# Substitutions at the interface of a nanobody and a cupin

The target was a cupin from Gammaproteobacteria.

Target sequence: MAKPKNRADLPEGFTYRGTLPTDPNGVELMLEGWDAGTSEPPHCHPGDDMTVMSQGEMHVQFYVVENNKLVKDGPVEIYKQGETAYIRKGQIHSVNYVNTCKLVYVHNGAFDFIESELPMADDA

Starting nanobody, numbered sequentially along the chain: EVQLVESGGGVVQPGGSLRLSCAASGFTVKFSAMYWYRQAAGIERELIAYINVRGYIDYVDSVKGRFTISRDNSENTMYLQMNSLRAEDTGLYYCARSNIARYRGIPRESDYDHWGQGTLVTVSS

Predicted starting complex, target first:
């Protein structure tokens, strides 16, 4: 396996790894670190991905769109060390890193972070 | 516990340079979205530069090419290098941080959880 390379436009400690350089359908992996209490707003990605937790506890809330508003889609899912979250293309989700987290994020194709601009549905 | 302390402000002639520092404690600059704002007298604060959690950097048009944001993770400090300073750059400069990991876009008012006290930059002949 080729040694991973850091991209100059990524935070220190985030690294990319891929399949062999000659594989046109290969995947990229990011080794990521997050401080406790960091969150990601509702967003989706243009491709499928998975996240493998190597340390800490990550909470994921999924959403669907109803009447031009975000509606929670099920309970918060909790992922701890050794567990894997799968997120499909276009699936809207938000993330909360409860404590210091380290993880491996795997995707194919170009990465993008498509933030939802829709308001949350009213409710109690 | 989280603290942001700006320094490096001062009086400088037009065309001059200053480097501002934003020293952080209680969190990791490397993994935080961090922002530079400035406020001229009688005007609302305006965002001028930021670096997001994934390391993307952007600037407002009025400072592009003149200002450079950077950070030193070993010092847990963000910097703003300001070159070719103009009279309209005069103001109080703040750093701010957010625990919201965004990839792109203009930060929302609710994104900021901590602000520094500000450091004054005066550009005058």
């Amino acid at each position: 396996m080729a040694k991973p390379k850091n991209r100059a436009d990524l935070p220190e400690g985030f690294t990319y790894r891929g399949t062999l350089p000659t594989d046109p359908n290969g995947v990229e992996l990011m080794l990521e670190g997050w401080d406790a209490g960091t969150s990601e707003p509702p967003h989706c990605h243009p491709g499928d991905d998975m996240t493998v937790m190597s340390q800490g506890e990550m909470h994921v809330q999924f959403y669907v769109v109803e009447n031009n508003k975000l509606v929670k889609d099920g309970p918060v899912e909790i992922y701890k060390q050794g567990e894997t979250a799968y997120i499909r293309k276009g699936q809207i989700h938000s993330v909360n890193y409860v404590n210091t987290c380290k993880l491996v994020y795997v995707h194919n194709g170009a990465f993008d972070f498509i933030e939802s601009e829709l308001p949350m549905a009213d409710d109690a | 516990e989280v603290q942001l302390v700006e320094s490096g402000g001062g009086v400088v002639q037009p065309g001059g340079s200053l480097r501002l520092s934003c020293a952080a404690s209680g969190f990791t600059v490397k993994f935080s979205a961090m922002y530079w704002y400035r406020q001229a007298a009688g005007i609302e604060r305006e965002l001028i530069a930021y670096i997001n959690v994934r390391g993307y950097i952007d600037y407002v048009d009025s400072v592009k090419g003149r200002f450079t944001i950077s950070r030193d993770n070993s010092e847990n400090t963000m910097y703003l290098q300001m070159n070719s300073l103009r009279a309209e750059d005069t103001g109080l400069y703040y750093c701010a941080r957010s625990n919201i990991a965004r990839y792109r876009g203009i930060p929302r008012e609710s994104d900021y959880d901590h602000w520094g006290q500000g450091t004054l930059v005066t550009v005058s002949s």

All structures and effects on binding described here were computed, and none was tested by experiment.

## 1. Position 54 in CDR2

Substituting R to F at position 54 left predicted binding about the same, so the starting design remained the parent. The arginine had rested against target M30 and F111 and formed a salt bridge with E32. Phenylalanine instead lay against target F113, and this aromatic contact may have offset the loss of the charge pair.

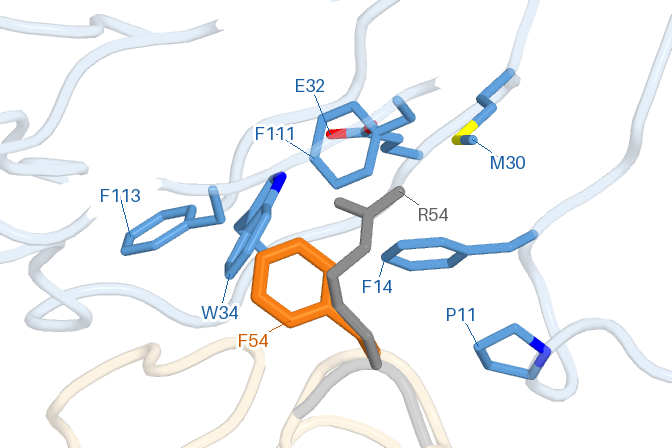
R to F at position 54, with the old side chain gray, the new one orange and target residues, including M30, E32, F111 and F113, blue. Dashes in these pictures mark polar contacts in a single prediction; the text goes by what most predictions agree on, which may be fewer bonds.

## 2. Position 100 in CDR3

I to T at position 100 was predicted to impair binding and was not kept. Isoleucine had packed against target P41, whereas the threonine variant could not be placed reliably. A smaller, more polar side chain probably covered the nonpolar proline ring less well.

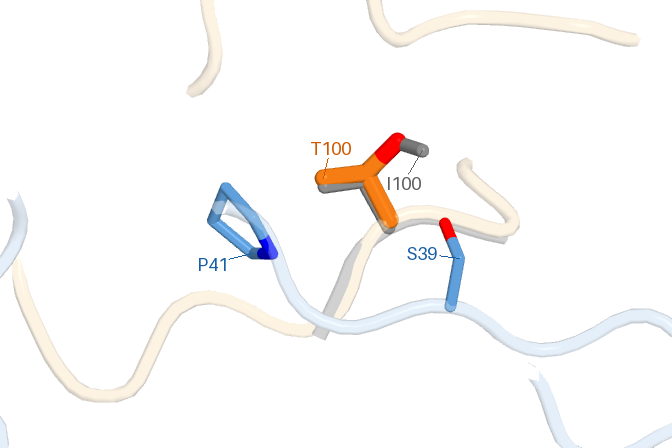
I to T at position 100, beside target S39 and P41.

## 3. Position 28 in CDR1

With T to R at position 28, predicted affinity fell, and threonine stayed. It had made backbone and side-chain hydrogen bonds to target D35. Arginine can pair with aspartate, but this variant gave no dependable bound structure, perhaps because the long side chain fitted poorly here.

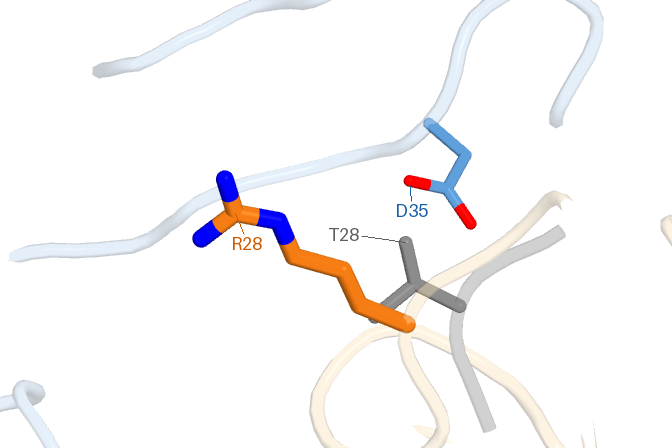
T to R at position 28, beside target D35.

## 4. Position 99 in CDR3

N to K at position 99 was predicted to improve binding, and the variant became the parent. Lysine kept the backbone-to-backbone hydrogen bond with target S39 but lost asparagine's bond to the G37 backbone.

Elsewhere, binder F31 gained a backbone hydrogen bond with target D35 and packing against target T100 and K102. Binder T28 lost its bonds to D35, and binder R108 its salt bridge with target E117. The benefit may therefore have come from a resettling of the interface, since lysine itself added no contact.

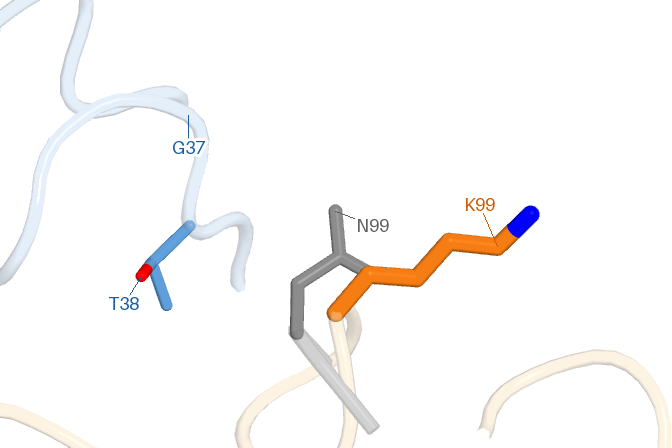
N to K at position 99, near target G37 and T38.

## 5. Position 32 in CDR1

Predicted affinity rose with S to R at position 32, which was carried forward. Serine had only grazed target D35. Arginine lay against that aspartate, formed a salt bridge with it and hydrogen-bonded to target T38 and the A36 backbone. Its reach and charge apparently outweighed the packing lost between binder I57 and target P11, and between binder R102 and target P41.

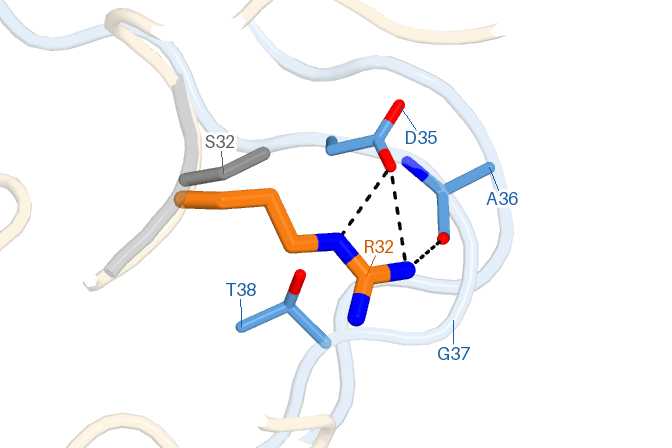
S to R at position 32, with target D35, A36, G37 and T38.

## 6. Position 31 in CDR1

After F to Y at position 31, predicted binding was essentially unchanged, and the parent was retained. Tyrosine preserved the packing against target G33, W34, D35 and T100 and the backbone bond with D35. Contact with target K102 disappeared, as did the bond from binder R104 to the target F113 backbone. The added hydroxyl seemed tolerated but found no partner.

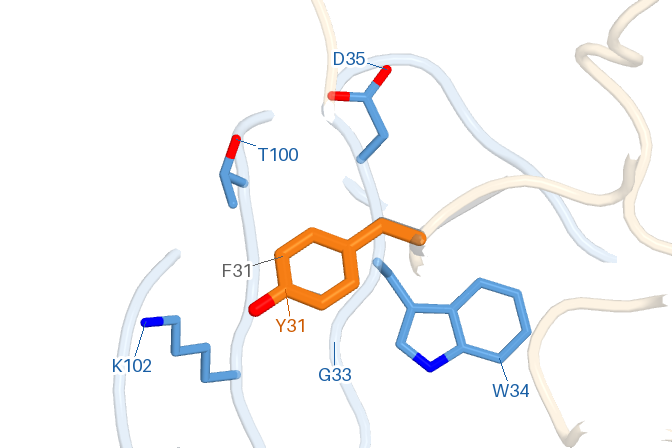
F to Y at position 31, among target G33, W34, D35, T100 and K102.

## 7. Position 103 in CDR3

Y to T at position 103 was expected to hurt binding severely and was discarded. Tyrosine had nestled against target F111 and F113, and without it the binding arrangement was uncertain. Threonine was probably too small to replace a ring on this aromatic surface.

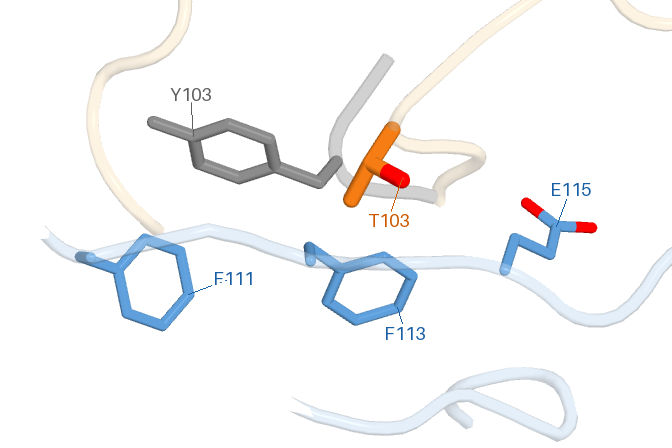
Y to T at position 103, overlaid on the parent's pose, with target F111, F113 and E115.

## 8. Position 30 in CDR1

K to G at position 30 was expected to help binding and passed into the parent. Lysine had leaned on target E12, while glycine made only glancing contact with target G33. These contacts did not explain the gain, although less bulk or greater backbone freedom might have suited the loop.

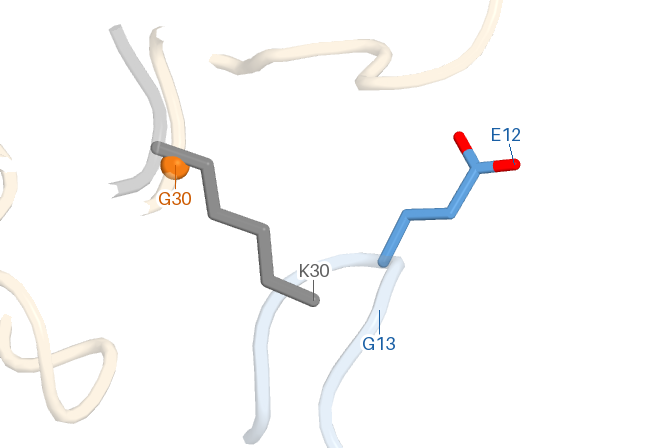
K to G at position 30, near target E12 and G13.

## 9. Position 54 in CDR2

With R to I at position 54, predicted affinity fell sharply, so arginine stayed. In this parent it packed against target E32, W34 and F111 and formed salt bridges with both E32 and E40. The isoleucine variant had no reliable placement. The second salt bridge, absent in step 1, may explain why arginine had become harder to replace.

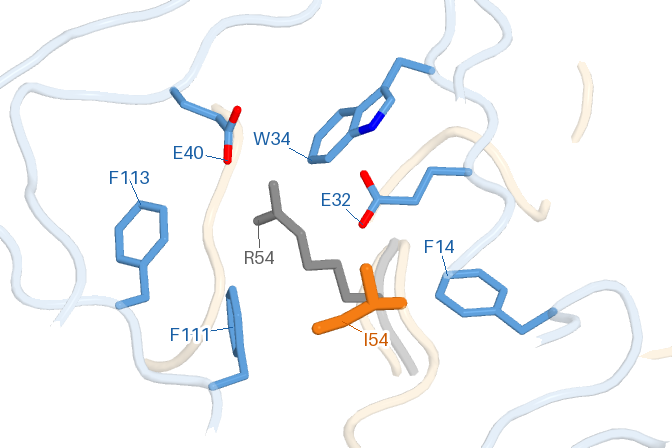
R to I at position 54, overlaid on the parent's pose, with target E32, W34, E40 and F111.

## 10. Position 32 in CDR1

R to H at position 32 greatly reduced predicted binding and was not adopted. Histidine touched target D35 and T38 but made neither the salt bridge with D35 nor the hydrogen bond to the A36 backbone. Packing by a shorter, mostly neutral side chain seemed a poor exchange for those polar interactions.

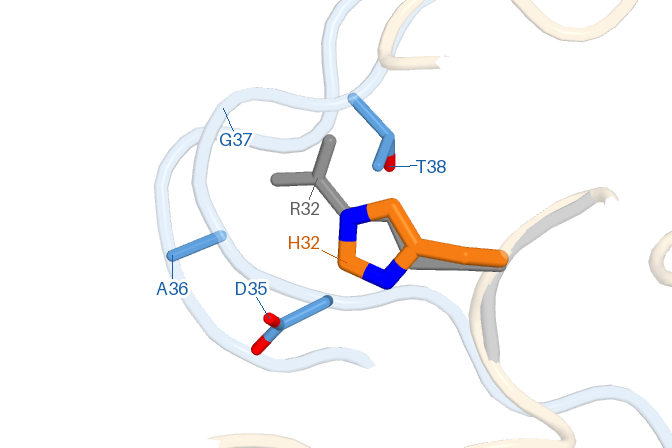
R to H at position 32, with target D35, A36, G37 and T38.

## 11. Position 30 in CDR1

G to L at position 30 was predicted to impair binding, and glycine was retained. Both residues merely brushed target G33, so the contacts offered no explanation. That lysine and leucine each fared worse than glycine suggested a preference for a small or flexible residue.

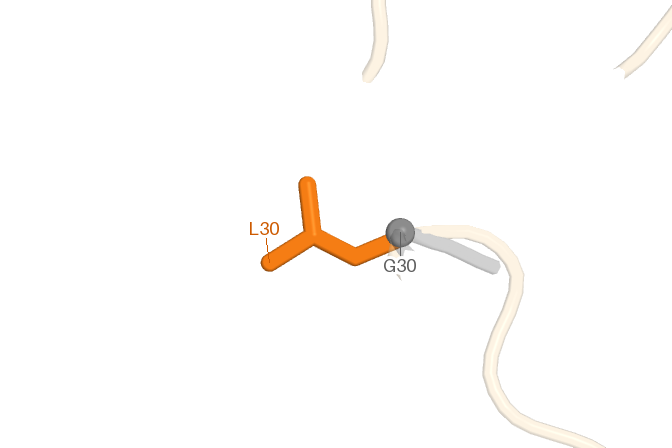
G to L at position 30, with no target residue close enough to be drawn.

## 12. Position 99 in CDR3

K to Q at position 99 made little difference to predicted affinity, and the parent kept lysine. Glutamine maintained the backbone bond with target S39 and restored the hydrogen bond to the G37 backbone. Neither that bond nor a positive charge therefore appeared decisive. What lysine and glutamine shared was greater length than asparagine.

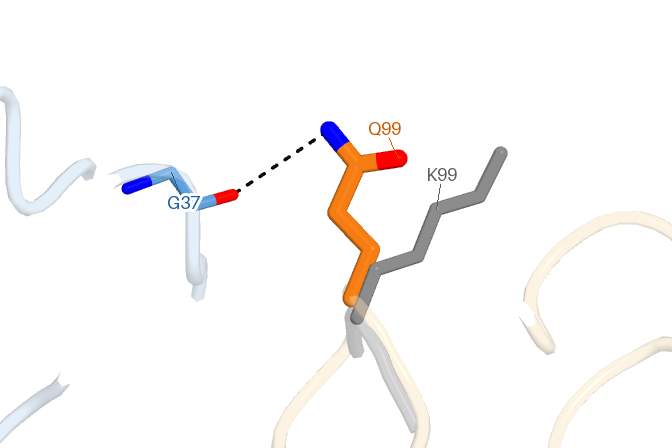
K to Q at position 99, beside target G37.

## 13. Position 54 in CDR2

R to N at position 54 was predicted to impair binding greatly and was set aside. No trustworthy bound structure emerged for the variant. Although polar, asparagine presumably lacked the length and charge to engage target E32 and E40 while lying against W34 and F111.

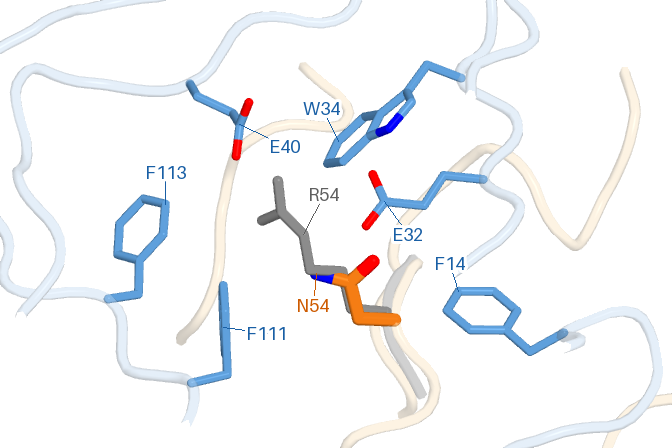
R to N at position 54, overlaid on the parent's pose, with target E32, W34, E40 and F111.

## 14. Position 32 in CDR1

R to S at position 32, a return to the starting residue, reduced predicted binding, so arginine remained. Serine now hydrogen-bonded to target D35, but the salt bridge, the packing and the bond to the A36 backbone were gone. As in step 5, the longer, charged side chain seemed better matched to this target loop.

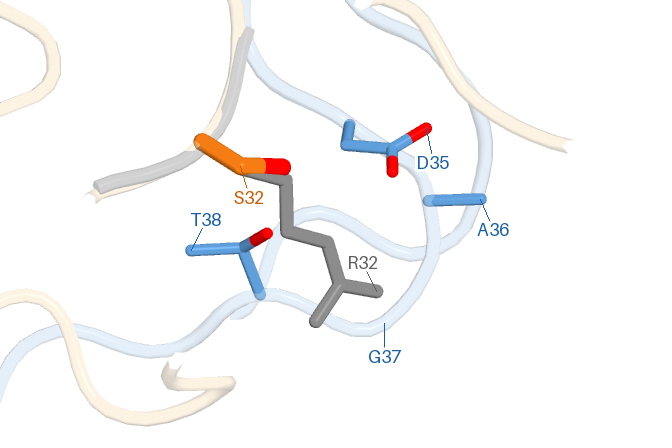
R to S at position 32, with target D35, A36, G37 and T38.

## 15. Position 101 in CDR3

With A to D at position 101, predicted binding improved, giving a new parent. Like alanine, aspartate sat against target W34 and shared a backbone hydrogen bond with S39. The neighboring binder residue R102 regained its packing against target P41, so the benefit may have come indirectly, through the way the loop was seated.

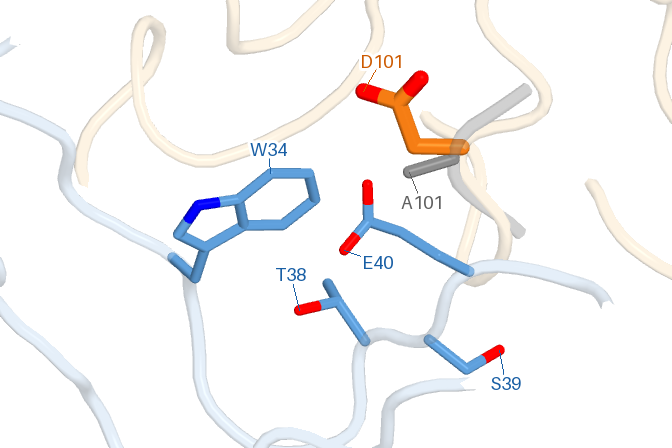
A to D at position 101, with target W34, T38, S39 and E40.

## 16. Position 104 in CDR3

R to K at position 104 left predicted binding about unchanged and was not carried forward. Lysine preserved the salt bridge with target D112 but not the hydrogen bond to the F113 backbone. Positive charge thus appeared to matter more than arginine's additional bond.

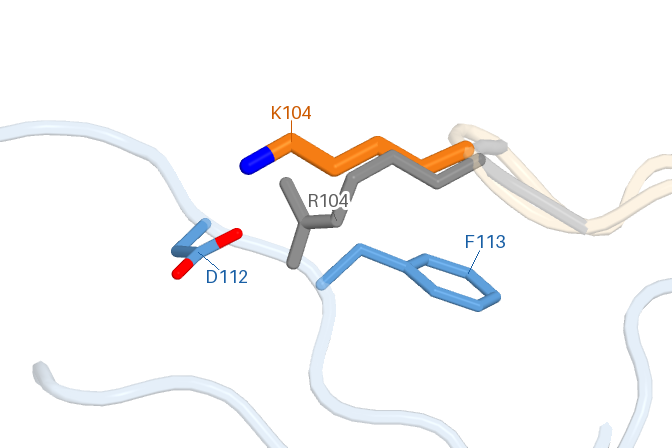
R to K at position 104, beside target D112 and F113.

## 17. Position 54 in CDR2

Predicted affinity fell steeply with R to Y at position 54, and the parent stood. Tyrosine packed against target M30, E32, W34 and F111 and hydrogen-bonded to E40, but both salt bridges were lost. Binder R71 gained contact with target P11, while binder R102 lost target P41 and binder R104 lost its bond to the target F113 backbone. Broader packing apparently could not compensate for the missing charge pairs and the disturbed CDR3 contacts.

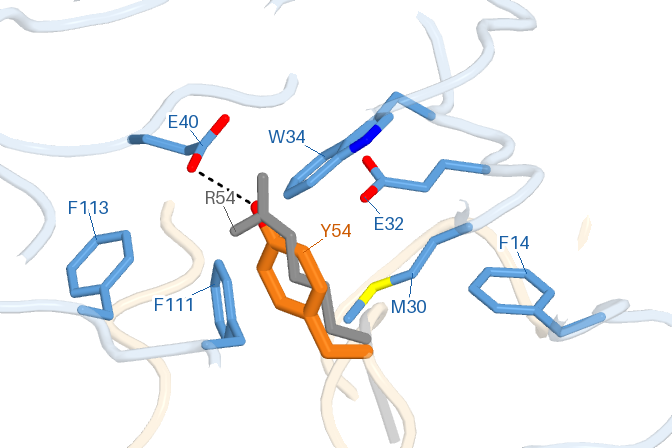
R to Y at position 54, among target M30, E32, W34, E40 and F111.

## 18. Position 100 in CDR3

I to Y at position 100 was expected to hurt binding and was not kept. Tyrosine lay against target S39 instead of P41. Together with step 2, this suggested that a medium-sized aliphatic side chain suited the proline better than a small polar or large aromatic one.

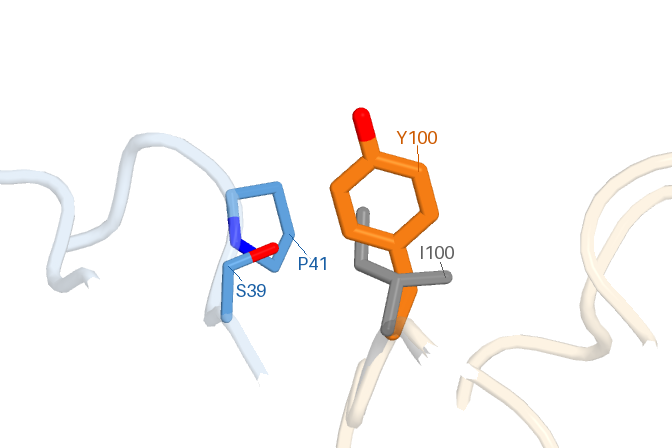
I to Y at position 100, beside target S39 and P41.

## The resulting design and the target's preferences

The best design was the parent established in step 15. It carried G30, R32, K99 and D101, and its predicted binding was greatly improved over the start, with a confidently modeled interface.

Final sequence: EVQLVESGGGVVQPGGSLRLSCAASGFTVGFRAMYWYRQAAGIERELIAYINVRGYIDYVDSVKGRFTISRDNSENTMYLQMNSLRAEDTGLYYCARSKIDRYRGIPRESDYDHWGQGTLVTVSS

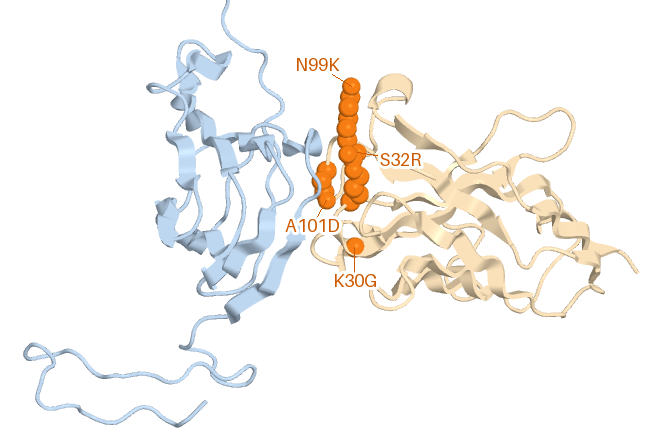
The final complex, with the target pale blue, the binder pale orange and side chains that differ from the start as orange spheres.

The predictions favored a binder that met the target's acidic residues with long, positively charged side chains. Binder R54 paired with target E32 and E40, and binder R32 with target D35, while either arginine or lysine at position 104 served target D112. Binder R97 and R102 added salt bridges with target D35 and E115, respectively, although neither position was varied.

For packing, the predictions favored binder Y103 against target F111 and F113 and binder I100 against target P41, and accepted either phenylalanine or tyrosine at position 31. Target W34 was contacted by binder F31, V53 and D101. Binder positions 99 and 101 held target S39 through their backbones, with lysine or glutamine preferred at the first and aspartate at the second.

The models argued against bulk at binder position 30, arginine at 28, threonine or tyrosine at 100 and loss of the ring at 103. They also disfavored giving up the arginine at 32, or the one at 54 once it engaged both glutamates, even when the replacement offered more packing.